Client: The target is UPF0102 protein L21SP5_01635, from Bacteroidota.

Target sequence: MSQHSETGKWGEALAVDFFAKKKFKIEATNWHWHNKEIDLIVSNQREIIFVEVKTRTAGVLAKPEEALTRAKQKHLLQAANAYIIDHDINKEARFDVITIWINGKQHNLKHTPNAFGPQW

Starting nanobody: QVQLVESGGGLVQPGGSLRLSCAASGIDLSFKVVGWYRQAPGKQRELVARSLSEYYLEYADSVKGRFTISRDNDKSTVYLQMNSLKPEDTAVYYCNIKRFYGDGGDEEDSWGQGTQVTVSS

Here is the predicted structure of the unmutated complex.
Amino acid sequence: MSQHSETGKWGEALAVDFFAKKKFKIEATNWHWHNKEIDLIVSNQREIIFVEVKTRTAGVLAKPEEALTRAKQKHLLQAANAYIIDHDINKEARFDVITIWINGKQHNLKHTPNAFGPQW
Amino acid sequence: QVQLVESGGGLVQPGGSLRLSCAASGIDLSFKVVGWYRQAPGKQRELVARSLSEYYLEYADSVKGRFTISRDNDKSTVYLQMNSLKPEDTAVYYCNIKRFYGDGGDEEDSWGQGTQVTVSS
């Protein structure tokens, strides 16, 4: 129920900056479809990338990665398909994960390209 | 102690433009959330625009497409470009800076004194 929305928002802001500095267009943040959400959608000329952002705080038990590996993957795929249809997207789709580790006033970012989805 | 000084307010006709500035002397804006809020007479202070990071910007629905928040970290200055102004935009505008991630409850909000924006024919 209760999430630490400030920390999660910071992680999302860092992820946005990460892709913007790589010259991706920020298509949407916190895009909703029914009861599902995509944290970040970015694109360039070749790809559209649906991004899940996970934020962890050092010295606290990290939130389970399992929440991403099962139900969230399915929900992200469903929401991404809806986005593609709704916006008539004609680019290759990709699903990435950004993990942010916060340690006081410092942070680390890990980018996992093609983390799941149709990489069959 | 942090001192925020807003400027750029004034009287403008509907459809006009103003650019608000917030000088945040002595503050490193890196990793800070910067924002503009406004308060009309008899109303609660409301968010207008904020910048959670260099590229992550949020706007109130009523100002999307008309207002642009920006920052210049080298000058410790926050801006609000206001275009296509309407009478409903009349308010005192406040600059706000806070640490995005705090040490729990130790987060500090800094507010300016406000600058009046009046949109009237």
């Amino acid at each position: 129920m209760s999430q630490h929305s400030e920390t999660g928002k910071w992680g999302e802001a860092l992820a946005v900056d990460f892709f913007a500095k790589k010259k991706f267009k920020i298509e949407a943040t916190n895009w909703h479809w029914h009861n599902k959400e995509i944290d970040l959608i970015v694109s360039n000329q070749r790809e559209i990338i649906f991004v899940e952002v996970k934020t962890r705080t050092a010295g606290v038990l990290a939130k389970p990665e399992e929440a991403l590996t099962r139900a969230k993957q399915k929900h992200l795929l469903q929401a991404a398909n809806a986005y593609i249809i709704d916006h008539d997207i004609n680019k290759e789709a990709r699903f990435d994960v950004i993990t942010i580790w916060i340690n006081g006033k410092q942070h680390n970012l890990k980018h996992t390209p093609n983390a799941f989805g149709p990489q069959w | 102690q942090v001192q925020l000084v807003e400027s750029g307010g004034g009287l403008v006709q509907p459809g006009g433009s103003l650019r608000l500035s917030c000088a945040a002397s002595g503050i490193d804006l890196s990793f800070k959330v910067v924002g503009w809020y406004r308060q009309a007479p008899g109303k609660q202070r409301e968010l207008v625009a904020r910048s959670l990071s260099e590229y992550y910007l949020e706007y109130a629905d009523s100002v999307k497409g008309r207002f642009t928040i920006s920052r210049d970290n080298d000058k410790s200055t926050v801006y609000l470009q206001m275009n296509s102004l309407k009478p409903e935009d009349t308010a005192v505008y406040y600059c706000n800076i806070k640490r995005f991630y705090g040490d729990g409850g130790d987060e500090e909000d800094s507010w300016g004194q406000g600058t009046q924006v009046t949109v009237s024919s």

Consultant: Every structure and outcome here is a computed prediction, and none rests on a binding measurement.

Client: Numbering sequentially along each chain, the first candidate is S53G in the binder's CDR2. How does it fare?

Consultant: S53 rests against target A13 and hydrogen-bonds to its backbone and to target D17. The candidate ranks lower, so the starting sequence remains the working design. No reliable pose emerges, but losing the serine hydroxyl plausibly costs those bonds.

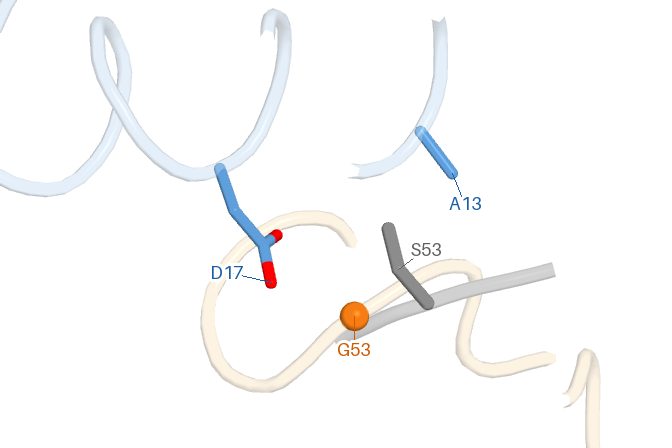
S53G beside target A13 and D17, with the old side chain gray, the new one orange and target residues blue. Here and below, any dashes link polar atoms that lie close in one sampled model; the discussion ignores those that don't recur across predictions.

Client: What about L52K, next door?

Consultant: L52 lies against target K9. Predicted affinity decreases sharply. The pose is uncertain, though a positive charge beside that lysine would probably repel it.

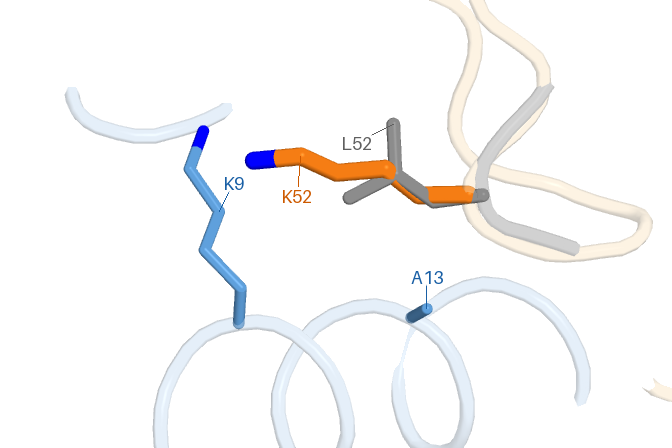
L52K overlaid on the earlier pose, near target K9 and A13.

Client: And Y56F, also in CDR2?

Consultant: Y56 contacts target A13, V16 and T29 and hydrogen-bonds to N30. The rank is essentially unchanged, and tyrosine stays. Phenylalanine keeps the packing without the hydrogen bond, suggesting that the hydroxyl adds little.

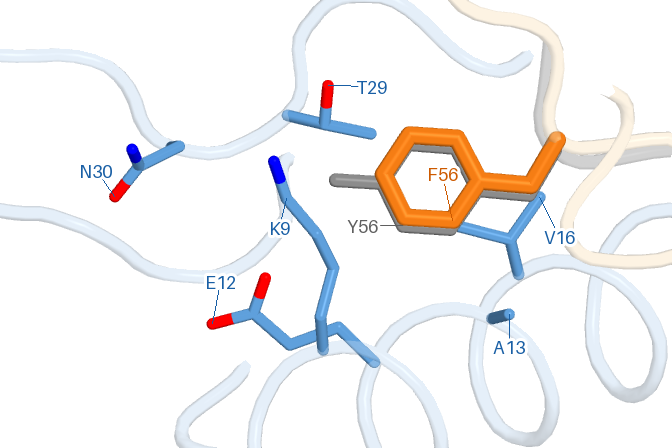
Y56F among target A13, V16, T29 and N30.

Client: What does Y56T do?

Consultant: It replaces the same tyrosine, lying against target A13, V16 and T29. This is predicted to stabilize the complex greatly and becomes the working design. Threonine touches only A13, but binder F31 gains a backbone hydrogen bond to target W10 and contacts with N108 and L109. Since both aromatic residues fare alike, a bulky ring here may keep the nanobody from settling closely elsewhere.

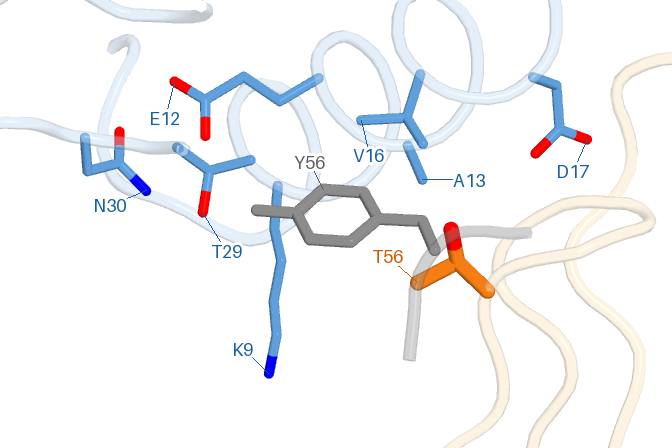
Y56T with target A13, V16, D17, T29 and N30.

Client: How about Y101L in CDR3?

Consultant: In the working design, Y101 only grazes target I102 and G104. The candidate ranks higher, and leucine is carried forward. It leans on target K105, while binder D103 gains contact with target R56 and binder R99 leaves target H107. Leucine may fit the hydrocarbon stem of K105 better and let the loop shift.

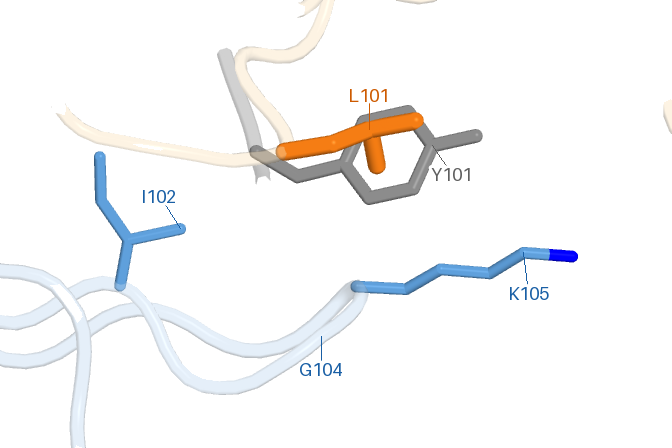
Y101L near target I102, G104 and K105.

Client: What happens with S53G/D103N?

Consultant: S53 now touches target A13 and L14, still hydrogen-bonding to A13 and D17. Binder D103 lies against target T55 and R56, hydrogen-bonds to T57 and sits near the like-charged E66. Predicted affinity increases, so both substitutions join the working design.

G53 hardly reaches A13 and D17. N103 keeps the aspartate's contacts, adding a hydrogen bond to target E66 and a backbone one to T7. Binder E108 gains a salt bridge to target K105, while binder Y55 loses contact with target K21. Trading repulsion for a hydrogen bond is a plausible explanation, but D103N never appears alone and glycine may behave differently in this background, so the credit belongs to the pair.

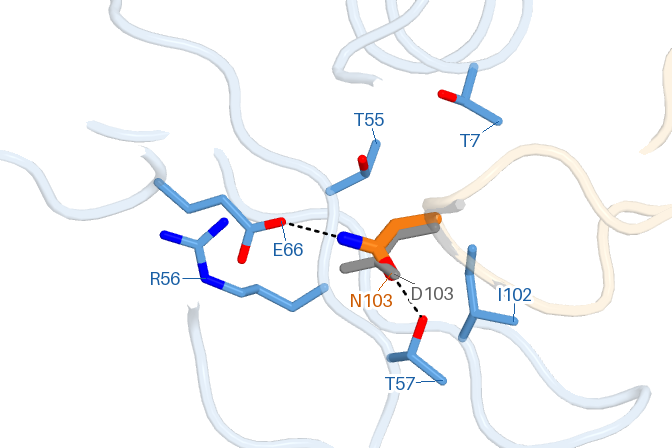
D103N with target T7, T55, R56, T57 and E66.

Client: What about R50Q in CDR2?

Consultant: R50 forms a salt bridge with target E6 but also sits near the positive K9. The candidate ranks far lower. Glutamine makes no lasting target contact, binder F31 loses target N108 and L109, and binder F100 loses its backbone hydrogen bond to target H107. The salt bridge seems to outweigh any repulsion and may help position the whole binder.

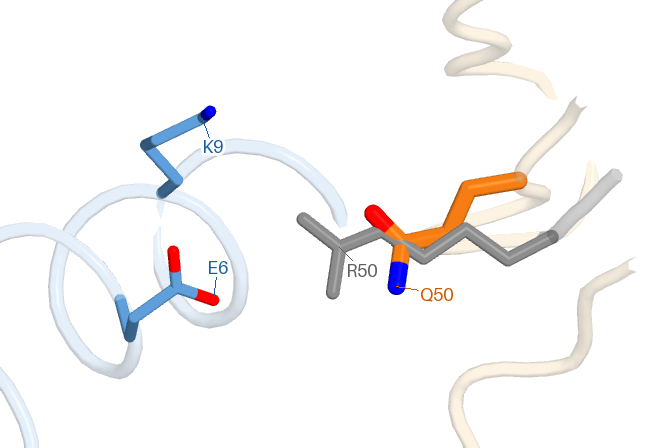
R50Q beside target E6 and K9.

Client: And K32R in CDR1?

Consultant: K32 has no persistent contact with the target. The substitution is predicted to destabilize the complex. Arginine finds no partner either, while binder F31 loses target L109, and binder N103 loses its contacts with target T7 and R56. The effect appears indirect, and contacts at position 32 do not explain it.

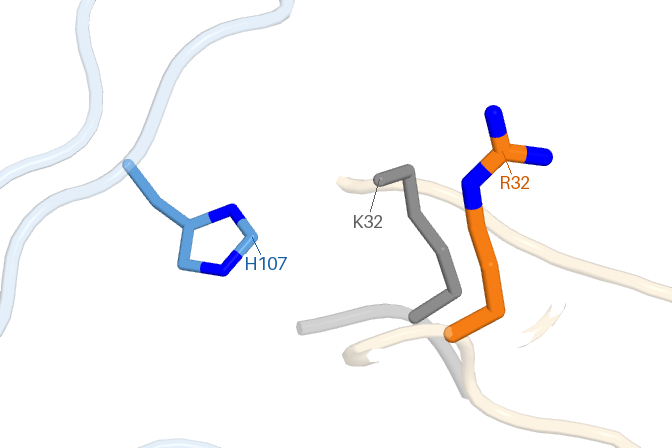
K32R with target H107.

Client: How does its neighbor respond to F31H?

Consultant: F31 nestles among target W10, L14, H107, N108 and L109, with a backbone hydrogen bond to W10. Predicted affinity decreases. Histidine keeps that bond but packs against only L14 and H107, and binder F100 and N103 also shed contacts. This largely nonpolar patch probably prefers the larger, more hydrophobic ring.

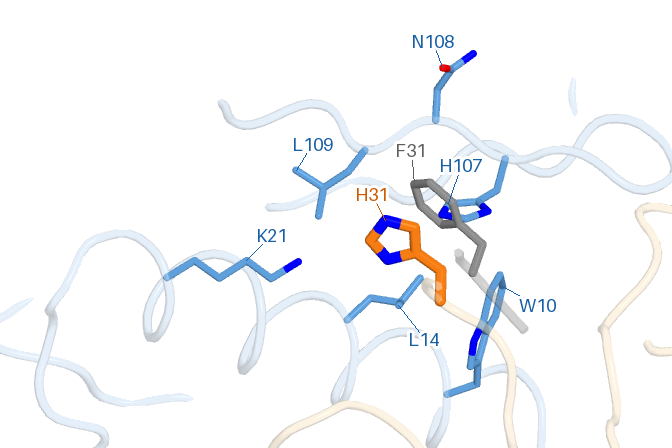
F31H among target W10, L14, H107, N108 and L109.

Client: What comes of G53N/G102S?

Consultant: Binder G53 brushes target A13 and D17, and binder G102 brushes target T7, T57 and I102. The pair is predicted to destabilize the complex severely, with no dependable pose. Added side chains might crowd the interface or restrict backbone shapes that glycine allows, though either substitution could be responsible.

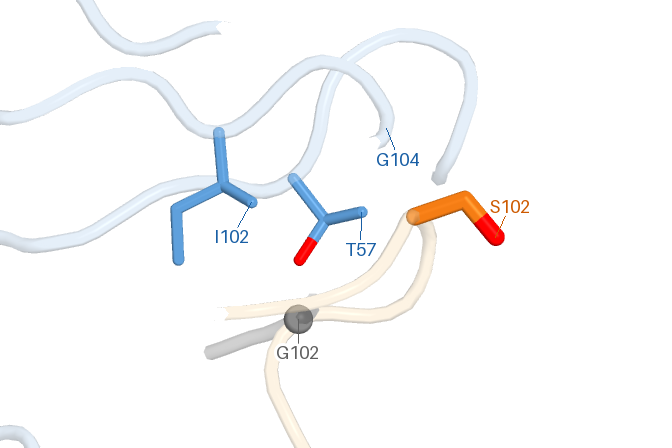
G102S superimposed on the earlier pose, near target T57, I102 and G104.

Client: And Y55G/L101G?

Consultant: Binder Y55 rests on target D17 and A20, with a backbone hydrogen bond to D17, while L101 meets target K105. This candidate ranks much lower and cannot be placed with confidence. Glycines probably remove useful packing and loosen both loops, but their separate effects are unknown.

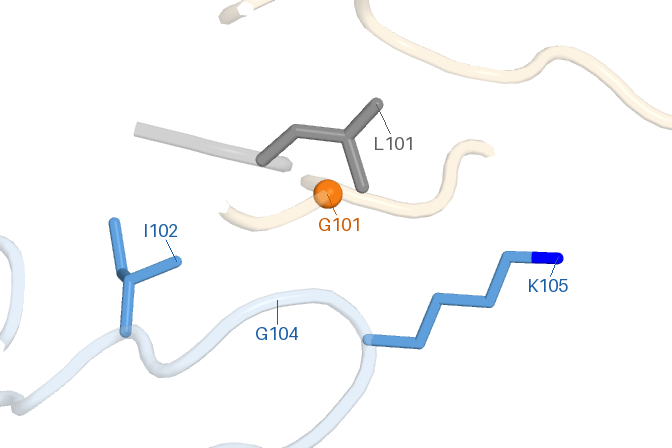
L101G overlaid on the earlier pose, with target I102, G104 and K105.

Client: How does L52Y/L101F compare?

Consultant: Each leucine lies against a target lysine, L52 on K9 and L101 on K105. There is a large decrease in predicted affinity, and the new contacts are unresolved. Aromatic rings may fit these sites poorly. That agrees with leucine outranking tyrosine at 101, although neither substitution is isolated here.

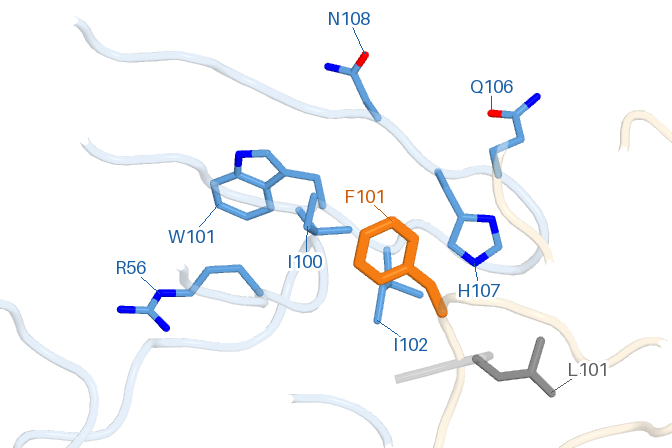
L101F placed on the earlier pose, near target R56, I102, Q106 and H107.

Client: What about F31H/E54N?

Consultant: F31 occupies the patch around target W10. Binder E54 makes a backbone hydrogen bond to target D17 and a salt bridge with K21. Strong destabilization of the complex is predicted, without a trustworthy pose. F31H alone costs less, which suggests that losing the negative charge opposite K21 adds to the damage.

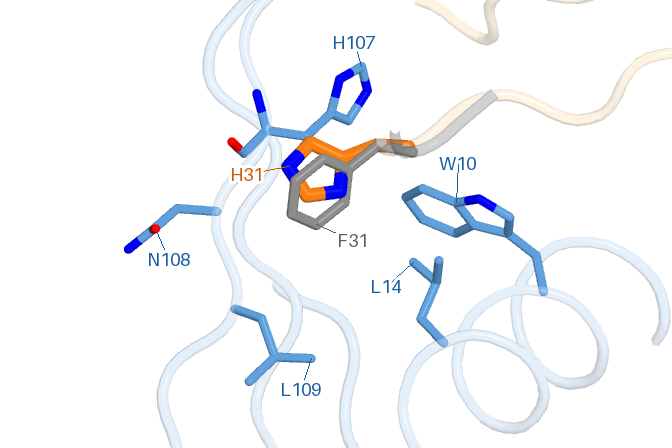
F31H overlaid on the earlier pose, among target W10, L14, H107, N108 and L109.

Client: What does R99Q do in CDR3?

Consultant: R99 touches target K105, bringing two positive charges close. Predicted affinity stays about level, and the working design keeps arginine. Glutamine preserves the contact without the charge, so that repulsion seems to matter little.

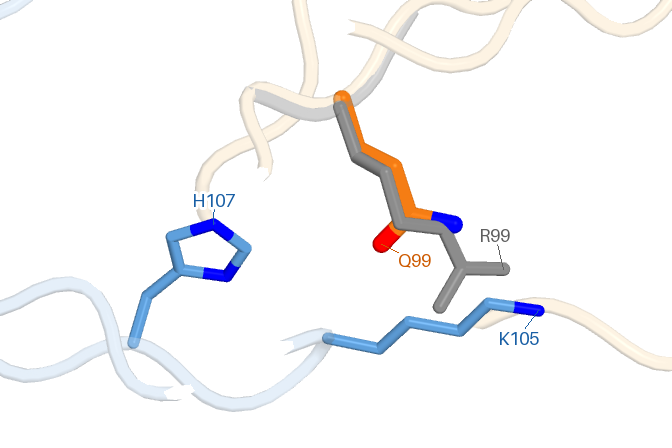
R99Q beside target K105 and H107.

Client: And Y55K/R99E?

Consultant: Y55 covers target D17 and A20, and R99 adjoins target K105. The pair ranks far below the working design. Both new charges look complementary to their target neighbors, yet no convincing pose results. Losing the tyrosine's packing may outweigh any attraction, though R99E could also contribute.

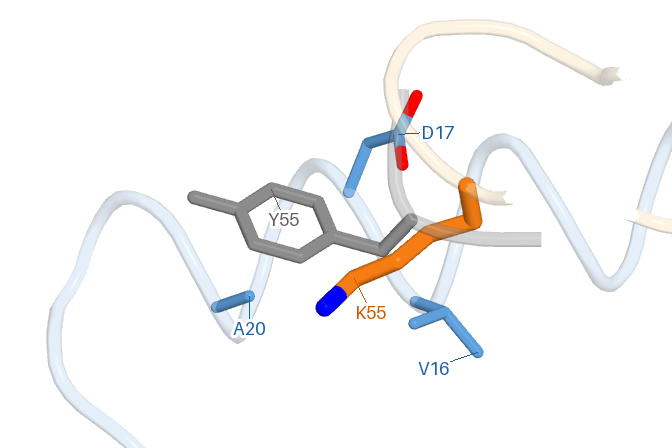
Y55K superimposed on the earlier pose, near target V16, D17 and A20.

Client: How about Y55K/N103Y?

Consultant: Y55 again starts against target D17 and A20, while N103 hydrogen-bonds to target T7, T57 and E66 and touches T55 and R56. Predicted affinity decreases steeply, and the pose is undetermined. Tyrosine may be too large for the polar site around 103. Every candidate lacking Y55 also fares badly, but each carries a second substitution, so the cause remains open.

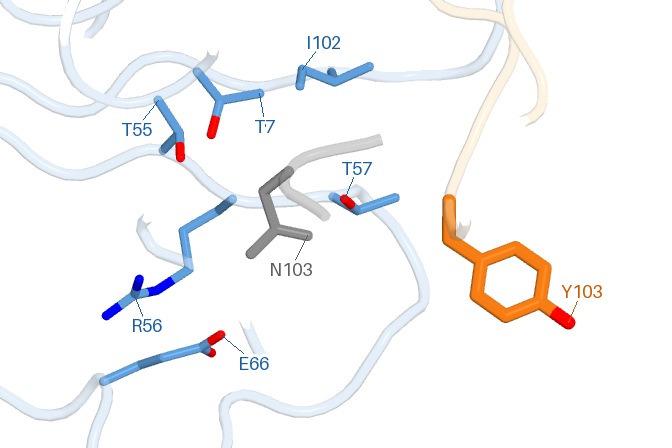
N103Y placed on the earlier pose, with target T7, T55, R56, T57 and E66.

Client: Which design is best overall?

Consultant: The one carrying S53G/Y56T/Y101L/D103N, which ranks far higher than the start and has a confidently predicted interface.

Its sequence: QVQLVESGGGLVQPGGSLRLSCAASGIDLSFKVVGWYRQAPGKQRELVARSLGEYTLEYADSVKGRFTISRDNDKSTVYLQMNSLKPEDTAVYYCNIKRFLGNGGDEEDSWGQGTQVTVSS

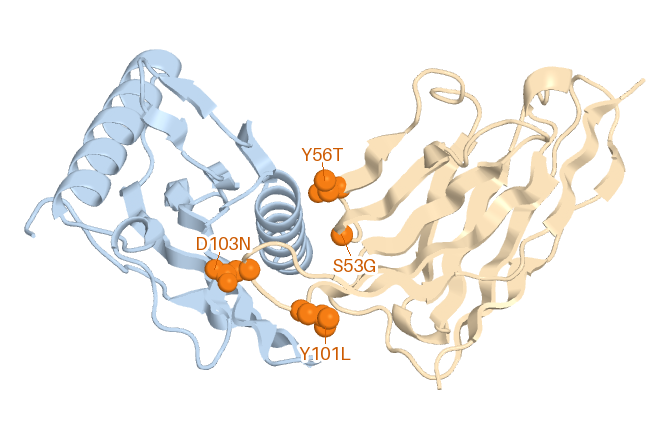
The final complex, with the target pale blue, the binder pale orange and the side chains changed by S53G/Y56T/Y101L/D103N as orange spheres.

Client: What does this target want from a binder?

Consultant: The predictions favor hydrophobic packing around target W10, supplied by binder F31, V33 and F100, with phenylalanine preferred to histidine at 31. Salt bridges flank it: binder R50 with target E6, binder E54 with target K21, and binder E58 with target K9. Of these, R50 has the most direct support.

In CDR2, they favor leucine at 52 against target K9, a small residue such as threonine at 56 against target A13, and probably tyrosine at 55 over target D17 and A20. Glycine at 53 is supported only alongside the other retained substitutions. In CDR3, they favor leucine at 101 by target K105, and apparently a neutral amide at 103 that can hydrogen-bond to target T57 and E66.

They disfavor an aromatic ring at binder position 56, lysine at 52, glutamine at 50 and arginine at 32. Paired substitutions also caution against enlarging both leucines, stripping 55 and 101 to glycine, or adding side chains at 53 and 102 together.